The target is the 4Fe-4S-binding domain of the Fe-S cluster biogenesis protein NfuA, from Actinomycetes.

Target sequence: MTIDQAQLEQLKQTLQADDYRLDVDVQGDSADVAIVAGPDACEECLVPKPLMQSMLAPVLGVQPDSIRLTYPTDKA

Starting nanobody, numbered sequentially along the chain: QVKLEESGGGLVQAGGSLRLSCAASGSTSDILIRGWFRQAPGKEREFVADINLDYDYTYYADSVKGRFTIYRDNYKNTVYLQMNSLKPEDTAVYYCNAVIPSSFTIYWGQGTQVTVSS

A model of the two together, with the target as the first chain:
């Protein structure tokens, strides 16, 4: 329900340090989340999606399985 | 560094129960996520369950929802996986993991075998 803005900003900064951008769109009790790799990012270095969903879910105020998570490697 | 040691695996008949334990030692204060994956022969490692330690938030794979329960003991620095209503398809090596959020580092245990006989 309520986004934890401080924790969300902290996650964005952690990803930015490795040249990822976190794009978030919360829609009621679900969310669309994309992680976009910059030119210096390791596209295959992200943790498995369920672990990322578990880190994001309480920060976004949604359930983990309600997060539609897109990784840079999804088109392979 | 973080060291993870699984225990509690074994052979059990279908419909039975087991409880897996994952004890953590070393530099454990920064761990955010503790969880379990499993790998059956000839298959890729798959997610089972995890817990977000800051929020006490749990997440389960659809195949185990309602049958498996993950929980922690803060004093023992241990995470448990209670597995009920076991099926032969649950047969796998179960690996516990721990995630450090500041670096996305994942530590893995050595694995414990769970075998469910039909």

All structures and outcomes here are computed predictions, and none is a laboratory measurement.

The first variant changes the nanobody's N to F at position 52 and Y to W at 55, both in CDR2, and F to G at 104 in CDR3. It is predicted to bind far worse. Originally, N52 hydrogen-bonds to the backbone of target S54, Y55 engages target D4, P58 and V59, and F104 rests against target T14, L15, V47, M52 and M55. Glycine cannot cover that largely hydrophobic patch, but with no reliable pose, the blame cannot be assigned.

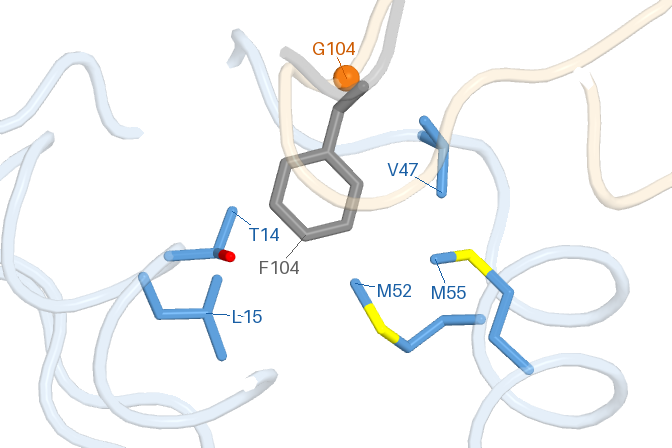
F to G at 104, laid onto the earlier pose, with the old side chain gray, the new residue orange and target T14, L15, V47, M52 and M55 blue. Only one of the repeated predictions is pictured each time, with dashes for its possible hydrogen bonds; the text follows the consensus of the predictions, so the two can differ.

Replacing Y with I at position 59 in CDR2 is predicted to weaken binding. The tyrosine spans target P50, Q53, P64 and D65 and hydrogen-bonds to Q53, whereas isoleucine meets only S54 and P64. The salt bridge from framework K65 to target D65 also disappears. A short aliphatic side chain seems a poor match for this broad, partly polar surface.

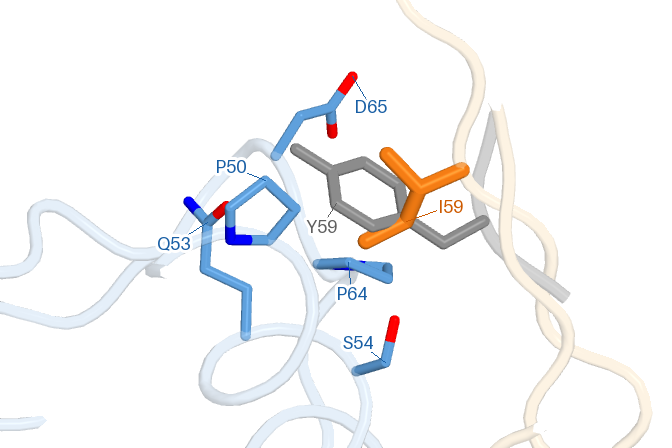
Y to I at 59, with target P50, Q53, S54, P64 and D65.

Next come T to S at position 58 in CDR2, and N to S at 97 and V to I at 99 in CDR3. Predicted binding is worse. Positions 58 and 97 hardly engage the target either way. I99 adds target M55 to valine's contact with L51, but the nanobody's Y59 leaves target P50, which may offset the gain.

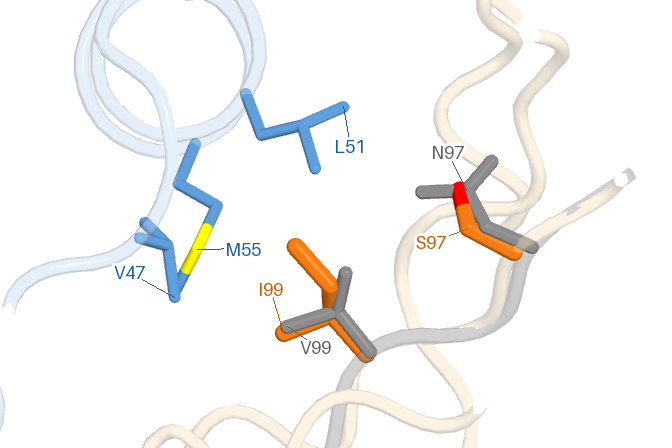
V to I at 99 and N to S at 97, with target V47, L51 and M55.

With L to F at position 32 in CDR1, predicted binding is essentially unchanged. Both side chains lean on target M55, so the ring finds no new partner. The starting design remains the current lead.

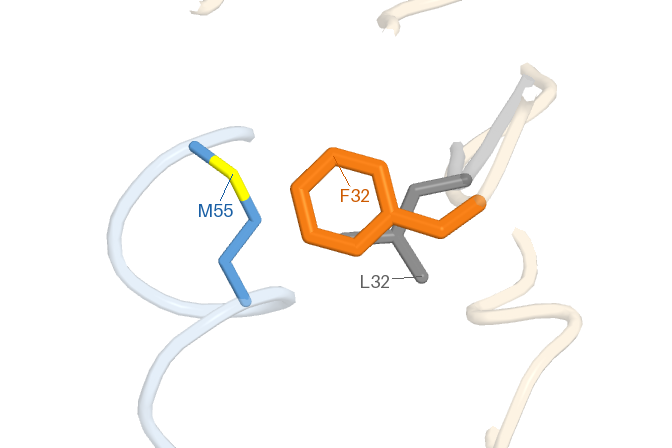
L to F at 32, with target M55.

A variant combining D to S at position 50 and Y to K at 57 in CDR2 with S to R at 102 in CDR3 is predicted to bind much worse. In the current lead, D50 touches target L51 and hydrogen-bonds to S54, Y57 lies against target P58, and S102 only grazes target T14. Disturbing the CDR2 contacts could be responsible, though no dependable pose emerges to show it.

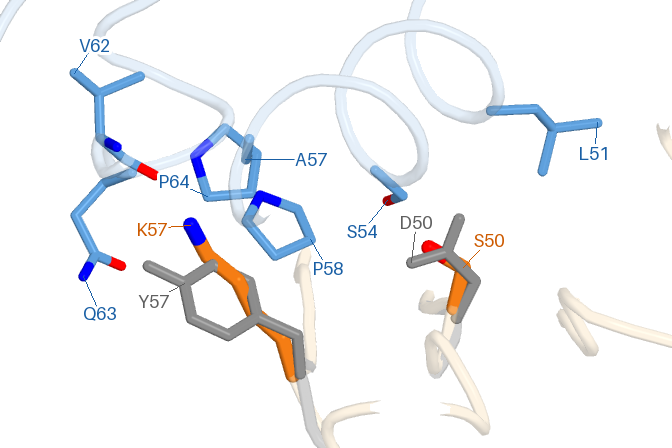
D to S at 50 and Y to K at 57, laid onto the earlier pose, with target L51, S54, A57, P58 and P64.

Changing Y to G at position 55, Y to I at 57 and S to G at 102 lowers predicted binding. G55 gives up the tyrosine's hold on target D4, P58 and V59, while I57 keeps P58 and the G102 backbone hydrogen-bonds to target T14. The pose also moves, taking CDR1's L32 and I33 off target M55. Losing the ring at 55 is a plausible cause.

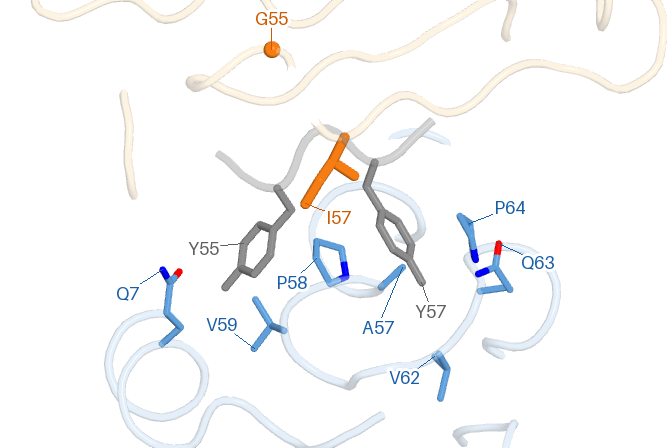
Y to I at 57 and Y to G at 55, with target Q7, A57, P58 and V59.

The replacement of D with R at position 54 in CDR2 is predicted to bind better. Aspartate has no lasting contact, whereas the longer arginine lies along Q7 in a target helix and hydrogen-bonds to it. Swapping negative charge for positive may also suit this acidic target. This becomes the current lead.

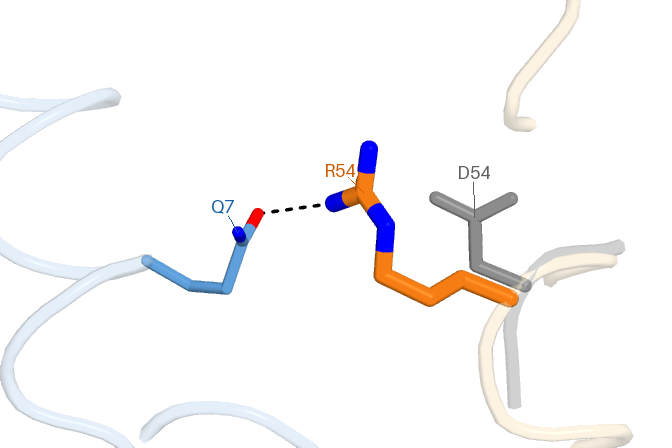
D to R at 54, with target Q7.

Within CDR2, N to Q at position 52, Y to L at 55 and Y to S at 59 together make predicted binding far worse. The rings facing target P58 and P64 are both removed, and the amide that bonds to the target's S54 backbone is on a longer arm. No trustworthy pose results, so any of these could matter.

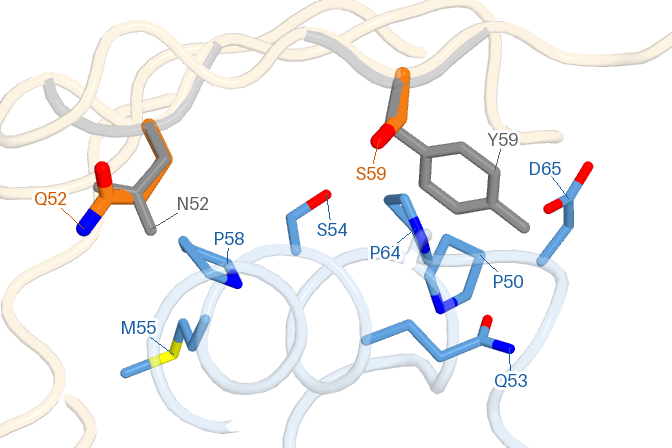
Y to S at 59 and N to Q at 52, laid onto the earlier pose, with target P50, Q53, S54, P64 and D65.

Another variant carries D to L at position 50, N to I at 52 and Y to H at 59. It is predicted to bind far worse. Neither aliphatic side chain can reproduce the hydrogen bonds of D50 and N52 to target S54, and histidine has less reach than tyrosine toward target P64 and D65. These are inferences, since the variant cannot be placed with confidence.

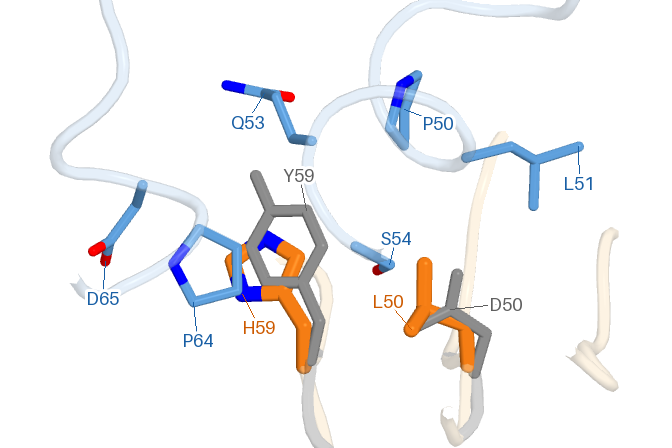
Y to H at 59 and D to L at 50, laid onto the earlier pose, with target P50, L51, S54, P64 and D65.

With Y to F at position 57, plus S to R at 103 and I to M at 106 in CDR3, predicted binding improves. F57 gives up hydrogen bonds to target Q63 and the V62 backbone, but keeps A57 and P58 and adds P64. Where S103 only brushed target T14, R103 forms a salt bridge with D18. M106 extends isoleucine's contact with target V47 to P48. Each could contribute, and all are carried into the current lead.

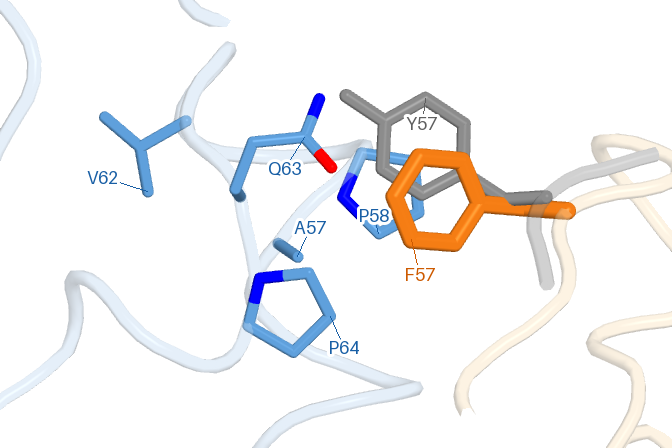
Y to F at 57, with target A57, P58, V62, Q63 and P64.

Going from L to M at position 32 gives a variant predicted to bind worse. Methionine meets target M55 just as leucine does, while the nanobody's V99 loses touch with it. That small difference does not clearly explain the drop.

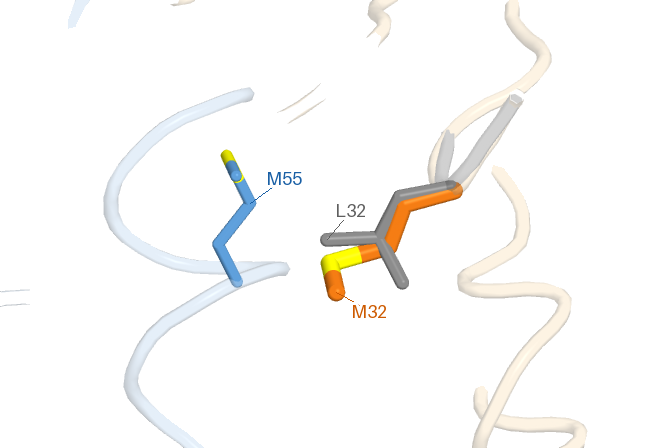
L to M at 32, with target M55.

Next door in CDR1, I to L at position 33 is predicted to strengthen binding. Leucine retains target S54 and M55 and also reaches L51. Branching farther from the backbone probably lets it fit this helix face more closely. The current lead now includes L33.

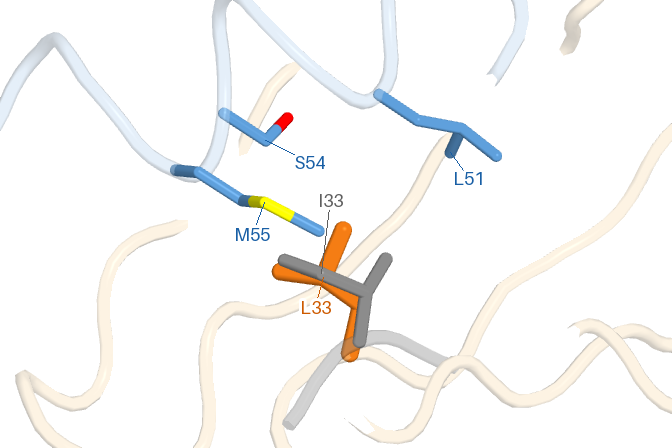
I to L at 33, with target L51, S54 and M55.

After replacing N with D at position 52, predicted binding falls sharply. The hydrogen bond to the target's S54 backbone is gone, and D52 merely skims target P58. CDR1 loosens too, with L32 leaving target M55 and L33 leaving L51 and S54. Asparagine probably donates to a backbone carbonyl, which the similarly sized but charged aspartate cannot do. Its precise reach may also matter, as the earlier variants containing F, Q or I here all fared badly.

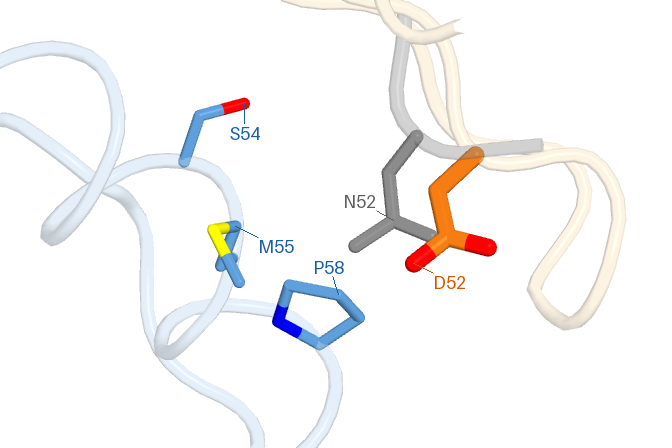
N to D at 52, with target S54, M55 and P58.

The combination of R to Q at position 54, Y to W at 55 and P to T at 101 in CDR3 is predicted to bind worse. Q54 loses arginine's hydrogen bond to target Q7. W55 covers target D4, Q7, P58 and V59 but lacks tyrosine's bond to D4, and position 101 stays peripheral. The extra ring surface apparently does not make up for the lost polar contacts.

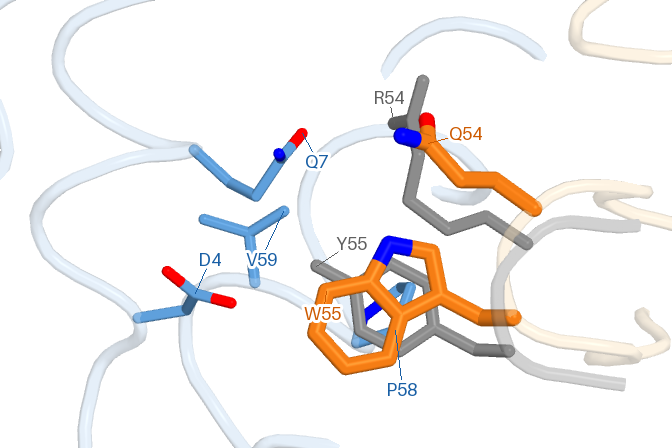
Y to W at 55 and R to Q at 54, with target D4, Q7, P58 and V59.

A variant with D to N at position 30 and L to M at 32 in CDR1, plus I to L at 100 in CDR3, is predicted to bind better. The contacts do not explain why: positions 30 and 100 have no consistent partner before or after, and M32 still meets target M55. Removing a negative charge may help, and M32 alone was unfavorable before L33 was present. All three replacements pass into the current lead.

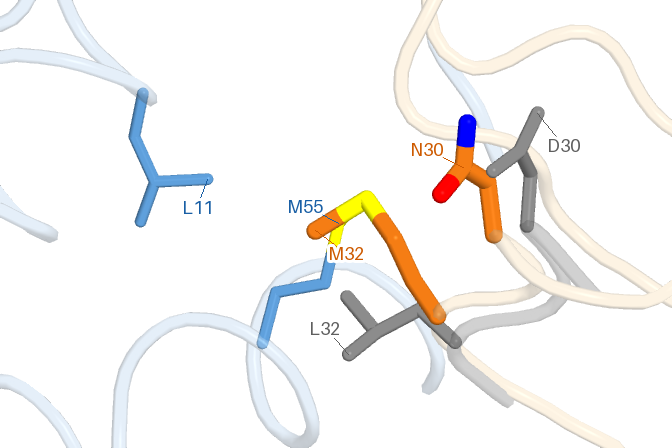
L to M at 32 and D to N at 30, with target L11 and M55.

Replacing Y with N at position 59, R with N at 103 and F with T at 104 leaves predicted binding worse. N59 hydrogen-bonds to target S54 and the P50 backbone but loses tyrosine's bond to D65. CDR3 rearranges: N103 abandons target D18 for L15, M52, M55 and the V47 backbone, while T104 moves to target C45 and L46. A small polar residue thus occupies much of phenylalanine's hydrophobic patch, probably a poor exchange.

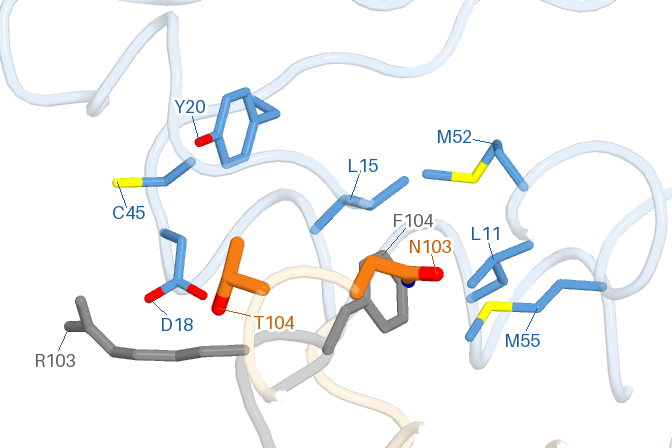
F to T at 104 and R to N at 103, with the old binder laid onto the new pose, and target L11, L15, D18, C45, M52 and M55.

With Y to R at position 59, P to H at 101 and R to Y at 103, the variant is predicted to bind much worse. R59 gains a salt bridge to target D65 and hydrogen bonds to Q53 and the P50 backbone, while H101 remains marginal. Y103, however, gives up the salt bridge to target D18 and takes over L11, T14 and M52 from F104, which ends up against D18. That rearrangement may outweigh the new polar contacts.

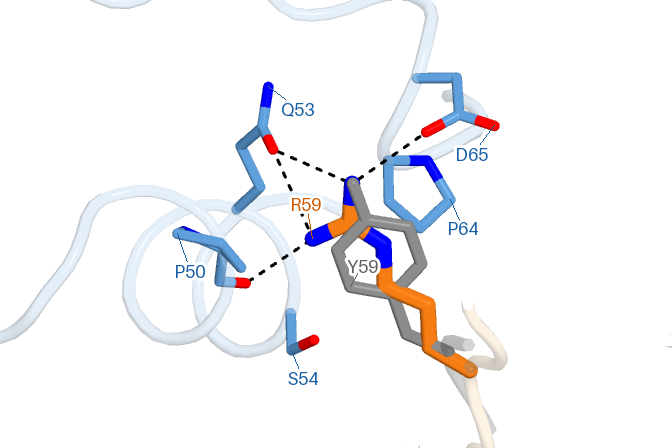
Y to R at 59, with target P50, Q53, S54, P64 and D65.

The best design overall carries N30, M32, L33, R54, F57, L100, R103 and M106. It has a confidently modelled interface and is predicted to bind far better than the start.

Final sequence: QVKLEESGGGLVQAGGSLRLSCAASGSTSNIMLRGWFRQAPGKEREFVADINLRYDFTYYADSVKGRFTIYRDNYKNTVYLQMNSLKPEDTAVYYCNAVLPSRFTMYWGQGTQVTVSS

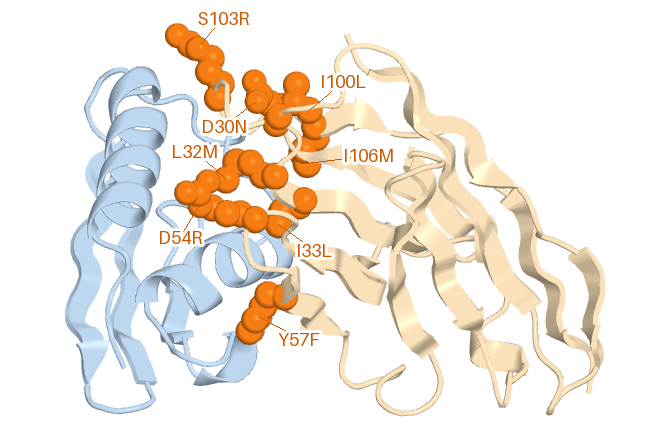
The final complex, with the target pale blue, the nanobody pale orange and side chains that differ from the start as orange spheres.

For this target, the predictions favor hydrophobic coverage held in place by specific polar contacts. The nanobody's F104 covers the target patch around L11, L15, M52 and M55, and leucine at 33 suits target L51 and M55. Framework F37 and F47, together with M106, cover the target's V47, P48, P50 and L51. Aromatic residues are favored at 55, 57 and 59, along target P58 and P64, with tyrosines at 55 and 59 also bonding to target D4 and D65.

The clearest polar preferences are asparagine at 52 for the target's S54 backbone and arginine at 54 for target Q7. The best design also pairs D50 with target S54, R103 with target D18 and K65 with target D65, though none is tested alone. The predictions argue against aspartate at 52 and isoleucine at 59 and, less directly, against shrinking the rings at 55 and 104 or displacing F104 from its patch.